# Fitting a nanobody to a bacterial UPF0033 domain

The site on this bacterial UPF0033 domain-containing protein posed a problem of mixed chemistry. Its helix and strands present hydrophobic side chains, which favor burial, right beside charged ones, which are costly to take out of water without a polar partner. A binder has to accommodate both.

Target sequence: MDIRAHVCPMTWVRVKLALERVDSGALLEVLLRGDEPLRNIPRSAAGEGHELVSSGPGHADGEHRLVLRKKR

Starting nanobody (VHH) sequence: QLQLVESGGGLVQAGGSMRLSCAASGSSSNSWIGWHRQAPGKQRELVAAIDGEETLYDDSVKGRFTISRDNTKNTVYLQMNSLKVEDTAVYYCARLRFMDEDVIQYWGQGTQVTVSS

Every structure and outcome here was predicted by computer, and none was tested experimentally. Residues are numbered sequentially along each chain, not by an antibody scheme. Each mutant was built on, and compared with, the current lead, meaning the best design up to that point.

## L56Q

Versus the starting design, L56Q was predicted to bind better. In the binder's CDR2, Leu56 had rested against target Val53, whereas Gln56 hydrogen-bonded to target Arg69. An amide probably suited this border between hydrophobic and charged surface, even though some packing was lost elsewhere. The mutant became the current lead.

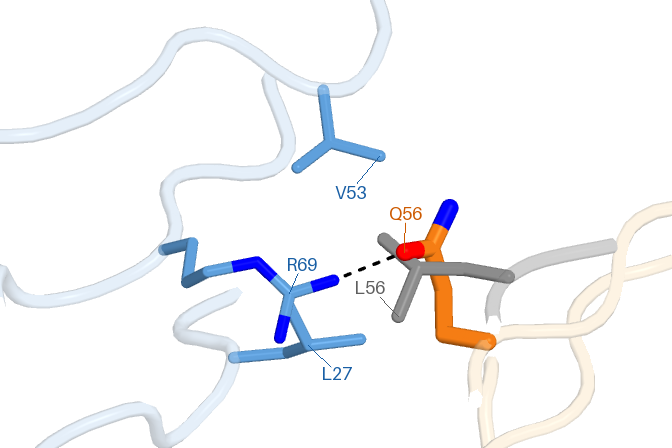
L56Q, with the old side chain in gray, the new one in orange, and target Leu27, Val53 and Arg69 in blue. In every panel, a dashed line is a polar contact in that particular model; the text goes by what most predictions agree on, which may be fewer bonds.

## W32V

The bottom line on W32V was improved predicted binding. In the current lead, CDR1 residue Trp32 lay against target Leu27, while Val32 reached both Leu27 and Val67. The compact, branched side chain may have fitted these hydrophobic strand residues more neatly than the bulky indole. The mutation was carried forward.

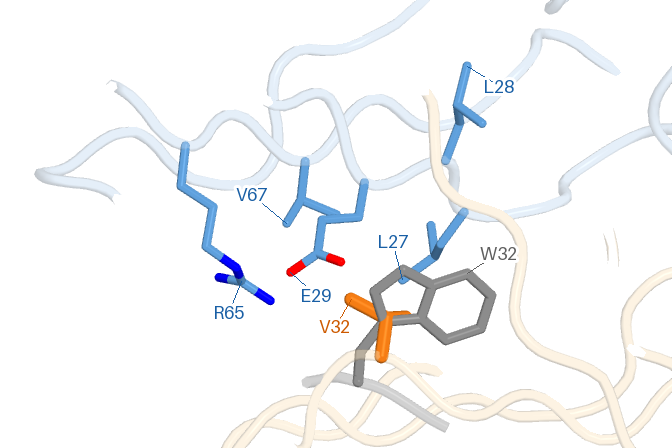
W32V beside target Leu27, Glu29, Arg65 and Val67.

## D51W

In the modelled complex, the D51W mutant bound about as favorably as the current lead. CDR2 residue Asp51 had formed a salt bridge with target Arg65. Trp51 instead covered target Leu27, Val53, Ser54 and Val67 and hydrogen-bonded to Ser54, while binder Val32 shifted from Leu27 and Val67 to target Glu29. Gains and losses apparently cancelled, and the lead stayed as it was.

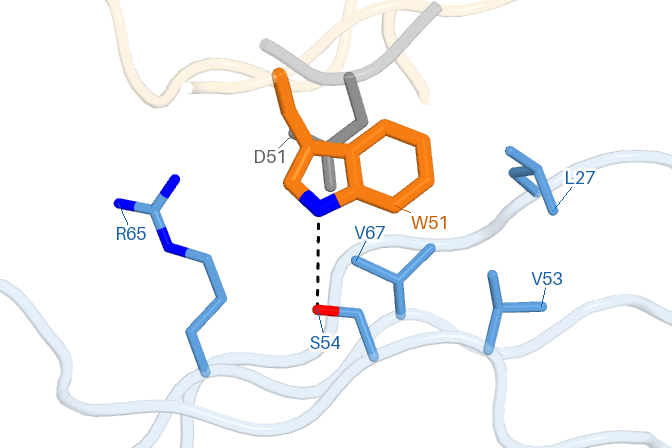
D51W among target Leu27, Val53, Ser54, Arg65 and Val67.

## A49N

The thing to know about A49N is that it left the predicted interaction essentially alone. Like Ala49, the new CDR2 asparagine touched target Leu27, and it added a hydrogen bond to the backbone of target Gly25. Such a bond may only repay the cost of stripping water from the amide. The mutation was not kept.

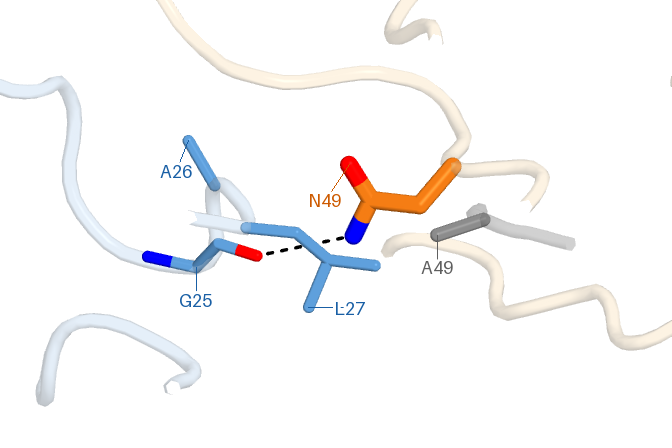
A49N next to target Gly25, Ala26 and Leu27.

## F98N

Introducing F98N sharply lowered the binder's predicted affinity. Phe98, in CDR3, had sat between the target's helix (Arg14, Val15, Ala18) and strand (Leu28, Val30), its backbone hydrogen-bonded to that of target Glu29 and Leu31. With Asn98, the binder could not be placed reliably. A small polar group was presumably a poor filling for this largely hydrophobic pocket, and Phe98 stayed.

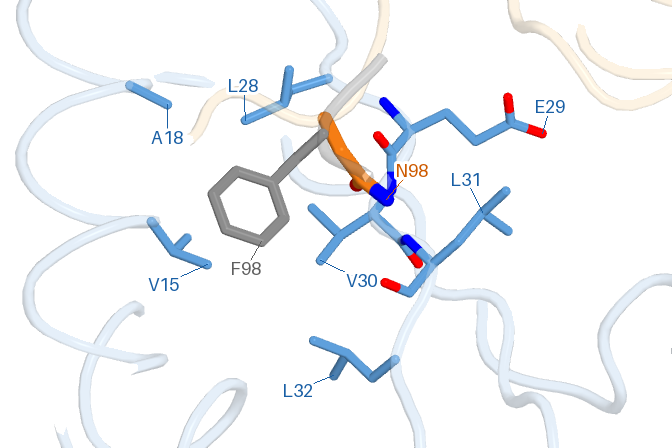
F98N laid onto the earlier design's pose, with target Val15, Ala18, Leu28 and Val30.

## S31H, F98M and Q105N

With S31H, F98M and Q105N together, the predicted interaction was severely undermined. Binder Met98 kept the pocket contacts and backbone bonds, but Asn105 lost the hydrogen bond from Gln105 to the backbone of target Arg21, perhaps through shorter reach. Binder His31 made no lasting contact where serine had grazed the target. The salt bridge to target Glu29 also passed from binder Arg97 to Arg95. No single mutation could be blamed, and all were dropped.

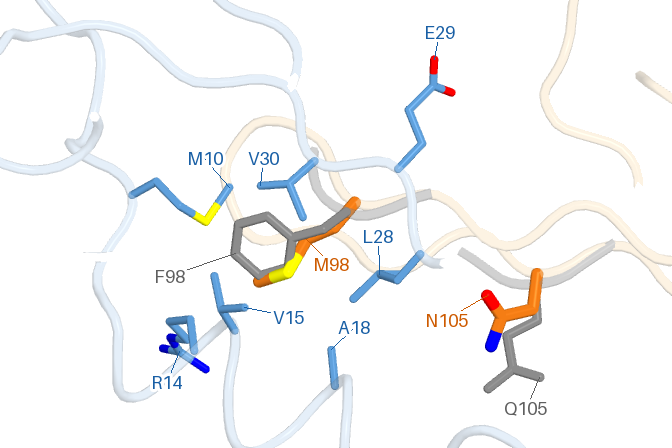
F98M and Q105N, with target Met10, Arg14, Val15, Ala18, Leu28 and Val30.

## E101G

Versus the current lead, E101G was predicted to bind about equally well. CDR3 residue Glu101 had hydrogen-bonded to target Thr11 and leaned on Arg14, which glycine only brushed. Those contacts seemed to be worth little, as is common where water competes for polar groups. The lead was unchanged.

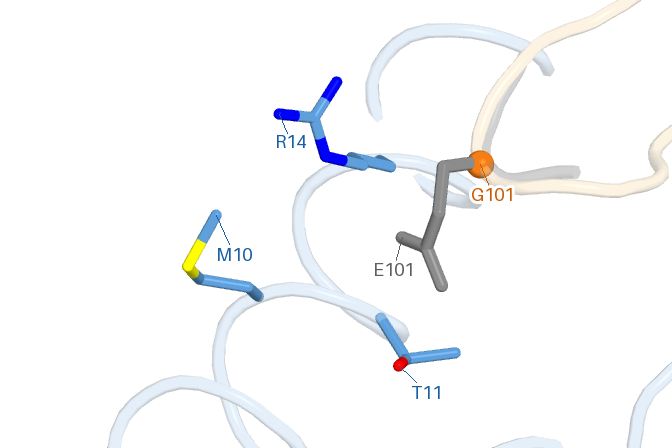
E101G near target Met10, Thr11 and Arg14.

## R97S

For R97S, the upshot was much poorer predicted binding. Arg97, in CDR3, had formed a salt bridge with target Glu29 and lain against Leu31, and the mutant yielded no trustworthy complex. Serine offers neither the charge nor the long aliphatic stem, and either loss could have mattered. Arg97 was retained.

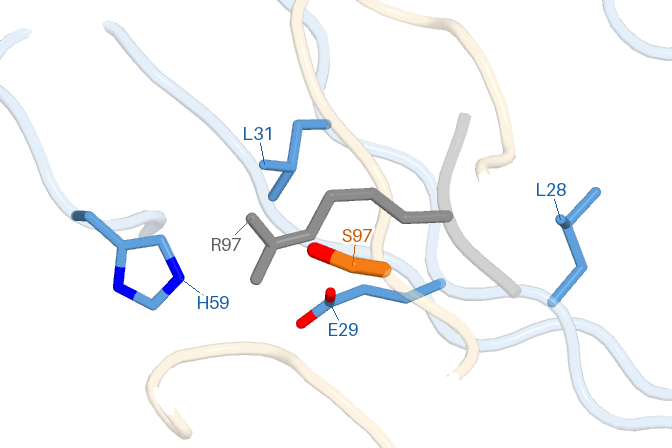
R97S superimposed on the earlier design's pose, with target Leu28, Glu29, Leu31 and His59.

## V32A

In the computed comparison, the V32A mutant bound far less favorably than the current lead. Binder Val32 had contacted target Leu27 and Val67, but with alanine no dependable binding arrangement emerged. Since tryptophan had also been inferior to valine, this position appeared to prefer an intermediate size. Val32 stayed.

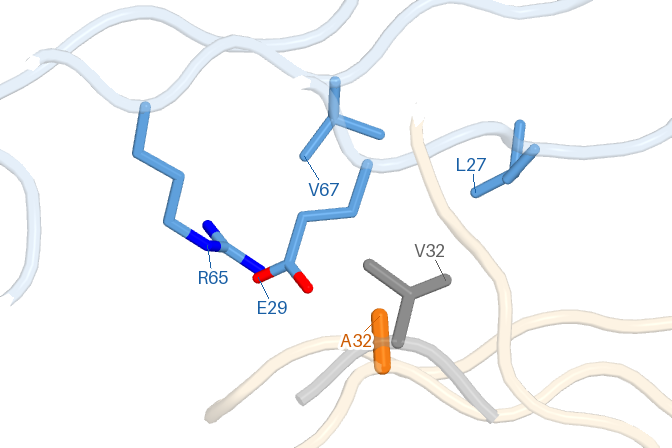
V32A laid onto the earlier design's pose, with target Leu27, Glu29, Arg65 and Val67.

## N30D, D51W and I104Y

The point about N30D, D51W and I104Y is that together they strengthened the predicted interaction. In CDR1, Asn30 had made no steady contact, whereas Asp30 formed a backbone hydrogen bond with target Arg65. Binder Trp51 again traded the Arg65 salt bridge for packing against target Leu27, Val53, Ser54 and Val67, and binder Val32 moved to target Glu29. CDR3 position 104 had no stable contact before or after.

D51W alone had been neutral, so the gain seemed to need at least one of its companions. Possibly Asp30 compensated Arg65 for its lost partner, though an indirect effect of Tyr104 could not be excluded. This mutant became the current lead.

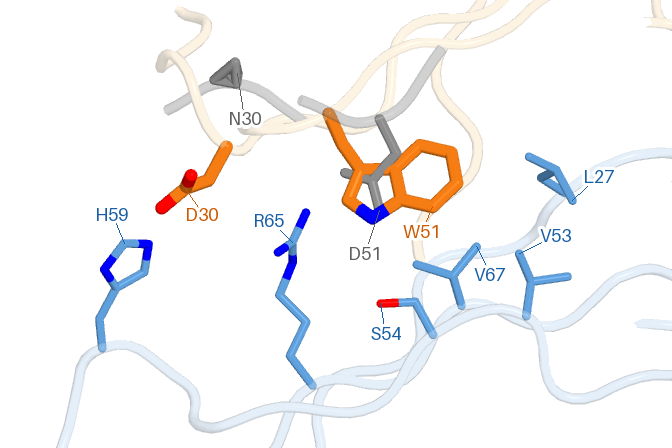
D51W and N30D, with target Leu27, Val53, Ser54, His59, Arg65 and Val67.

## F98H

Putting F98H into the binder greatly reduced its expected affinity. Phenylalanine had bridged the target's helix and strand, while the histidine mutant found no convincing placement. Histidine is aromatic but smaller and more polar, which suggested that a ring alone did not satisfy this pocket. The mutation was discarded.

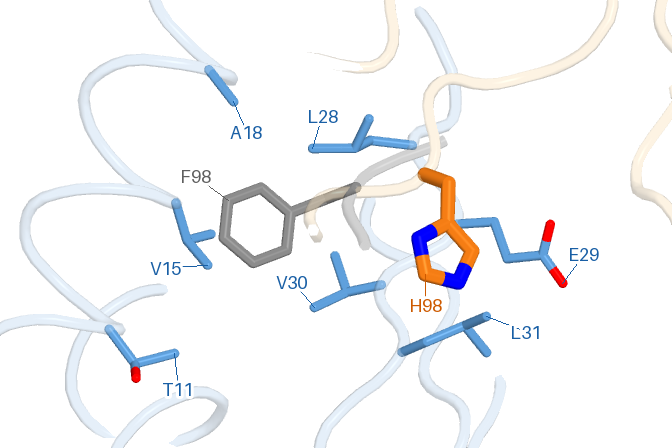
F98H overlaid on the earlier design's pose, with target Thr11, Val15, Ala18, Leu28 and Val30.

## A49Y

Due to A49Y, the modelled interaction was badly undermined. Binder Ala49 had only skimmed target Leu27 in this lead, whereas Tyr49 packed against it. Salt bridges appeared elsewhere, although binder Arg44 stopped packing against target Asp23. These contacts did not explain so large a loss. Asparagine had been tolerated in an earlier lead, so bulk may have been the trouble. Ala49 was kept.

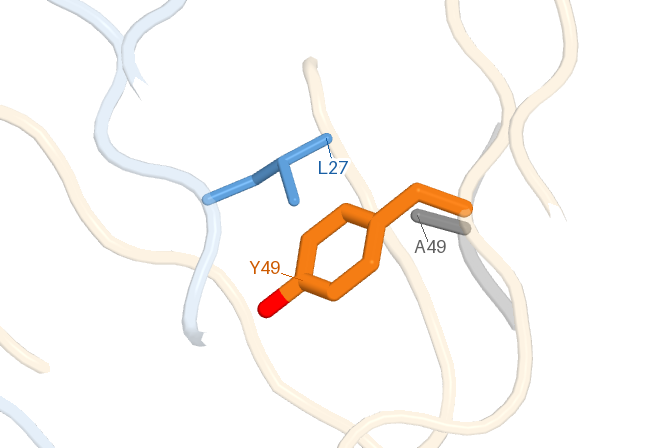
A49Y beside target Leu27.

## V32A, D102A and V103A

Against the current lead, the mutant with V32A, D102A and V103A was predicted to bind far worse. Binder Val32 had touched target Glu29. In CDR3, Asp102 had formed a salt bridge with target Arg21, and Val103 had rested on target Ala18 and Arg21. The mutant gave no reliable complex and was set aside. Because V32A alone had been damaging earlier, the share of the CDR3 mutations remained unknown.

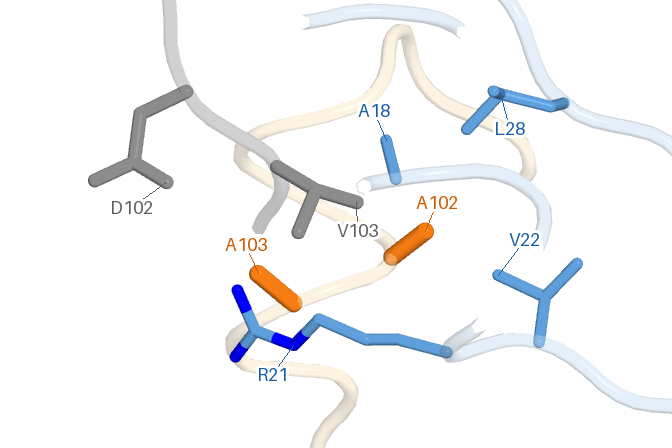
V103A and D102A laid onto the earlier design's pose, with target Ala18, Arg21, Val22 and Leu28.

## L96R

The bottom line on L96R was much poorer computed binding. CDR3 residue Leu96 had nestled against target Val22 and Leu28. Arginine kept the Val22 contact and the backbone bond to target Glu29, and gained a salt bridge with target Asp23, but lost Leu28. Binder Phe98 also lost target Ala18, and binder Gln105 its bond to target Arg21. The long, charged side chain probably unsettled the loop, and it was not adopted.

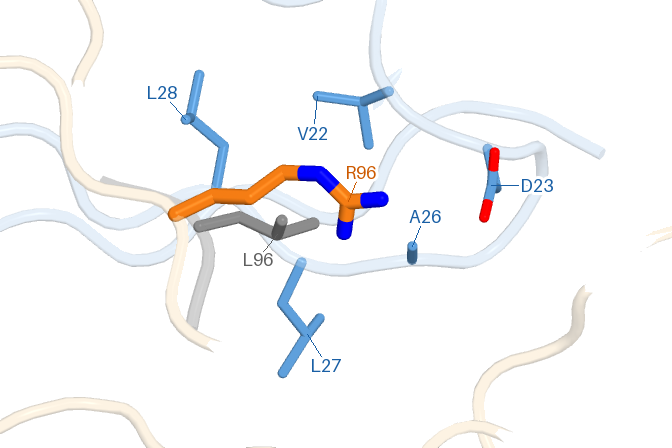
L96R among target Val22, Asp23, Ala26, Leu27 and Leu28.

## Q56M

In the modelled complex, the Q56M mutant bound far less favorably than the current lead. Binder Gln56 had lain against target Leu27 and Val53 while hydrogen-bonding to Arg69. Met56 turned up on the target's helical side, against Met10, Val13 and Arg14, implying that the binder had moved. Like the original leucine, methionine lacks the amide that may have secured this position. Gln56 stayed.

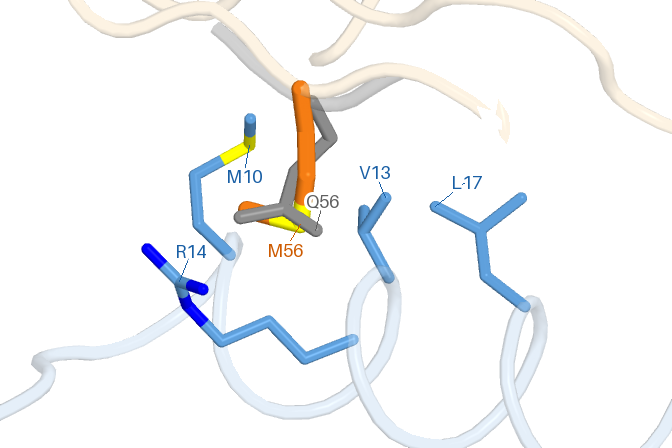
Q56M with the old binder laid onto the new pose, beside target Met10, Val13, Arg14 and Leu17.

## F98S

The thing to know about F98S is that it drastically weakened the predicted interaction. Binder Phe98 had filled the space lined by target Arg14, Val15, Ala18, Leu28 and Val30, and with serine no credible binding mode was found. As with asparagine and histidine, lost hydrophobic bulk was the likely cause. The lead kept Phe98.

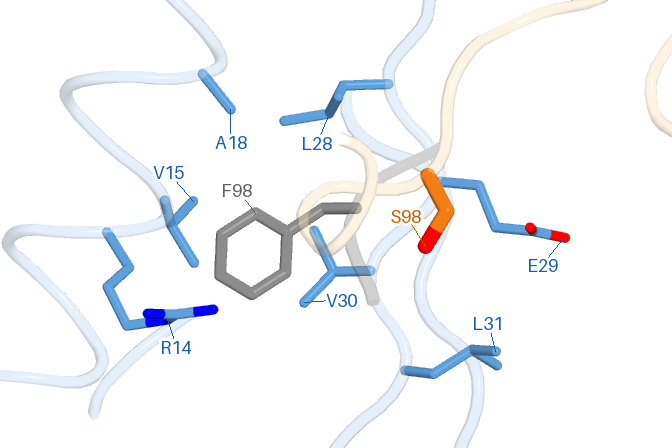
F98S with target Arg14, Val15, Ala18, Leu28 and Val30.

## Q56E

Introducing Q56E lowered the predicted affinity by a wide margin. The binder took a different pose, in which its residue 56 left target Leu27, Val53 and Arg69 for Met10, Val13 and Arg14, forming a salt bridge with Arg14. Glutamate might have seemed a natural partner for Arg69, but its charge was perhaps too costly to bury beside Leu27 and Val53. The mutation was dropped.

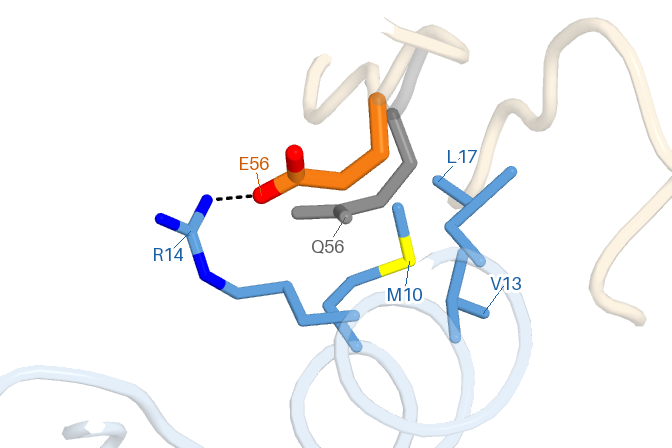
Q56E with the old binder superimposed on the new pose, near target Met10, Val13, Arg14 and Leu17.

## S31E, L96V and E101N

With S31E, L96V and E101N combined, the predicted interaction was largely undisturbed. Binder Val96 kept the backbone bond to target Glu29 but gave up leucine's packing against target Val22 and Leu28. Binder Glu31, like serine, only grazed the target, and Asn101 exchanged a hydrogen bond to target Thr11 for contact with Arg14. A smaller hydrophobic residue thus seemed acceptable at position 96, at least in this company. The lead was not replaced.

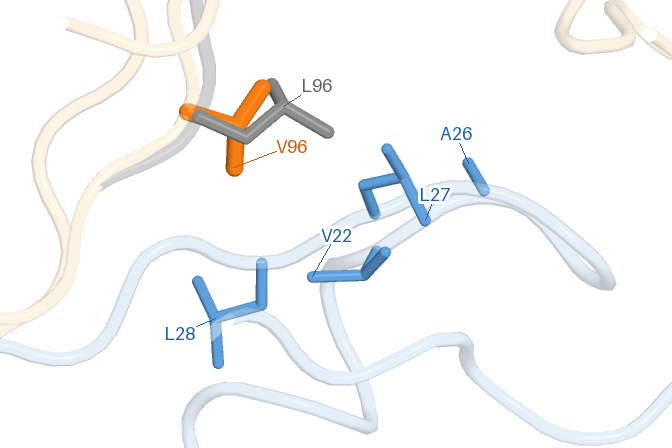
L96V beside target Val22, Ala26, Leu27 and Leu28.

## The best design and what this target wants

The best design carried N30D, W32V, D51W, L56Q and I104Y. It was predicted to bind far better than the start, through a confidently modelled interface.

Final sequence: QLQLVESGGGLVQAGGSMRLSCAASGSSSDSVIGWHRQAPGKQRELVAAIWGEETQYDDSVKGRFTISRDNTKNTVYLQMNSLKVEDTAVYYCARLRFMDEDVYQYWGQGTQVTVSS

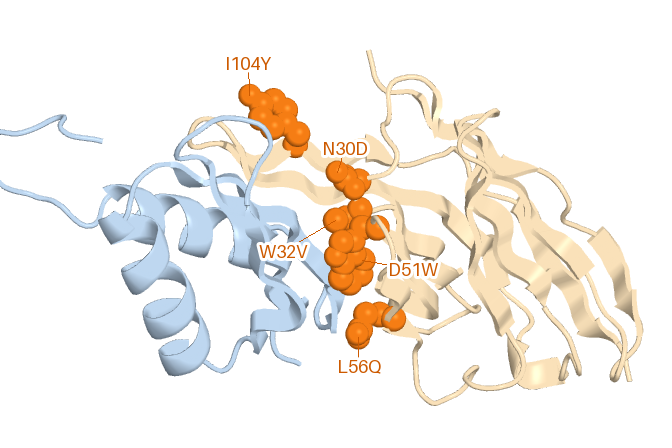
The whole final complex, with the target in pale blue, the binder in pale orange, and side chains that differ from the start as orange spheres.

The predictions favored a CDR3 that paired its backbone with the target strand at Glu29 and Leu31 and set Phe98 into the pocket between helix and strand. Beside that anchor, they favored Arg97 near target Glu29 and a hydrophobic residue at binder position 96. Binder Asp102, Val103 and Gln105 gathered around target Arg21, although their individual worth was never isolated.

Across the target's sheet, the preferred binder residues were a medium-sized Val32 and a neutral, hydrogen-bonding Gln56 facing target Arg69. Trp51 covered the hydrophobic patch there, but came with a gain only alongside Asp30 and Tyr104. Binder position 101 was permissive.

The changes to avoid, by these predictions, were smaller polar residues at binder position 98, serine at 97, arginine at 96, alanine at 32, tyrosine at 49, and methionine or glutamate at 56. An added salt bridge or hydrogen bond did not ensure better predicted binding, which seemed to depend more on matching each side chain's size and polarity to its surroundings.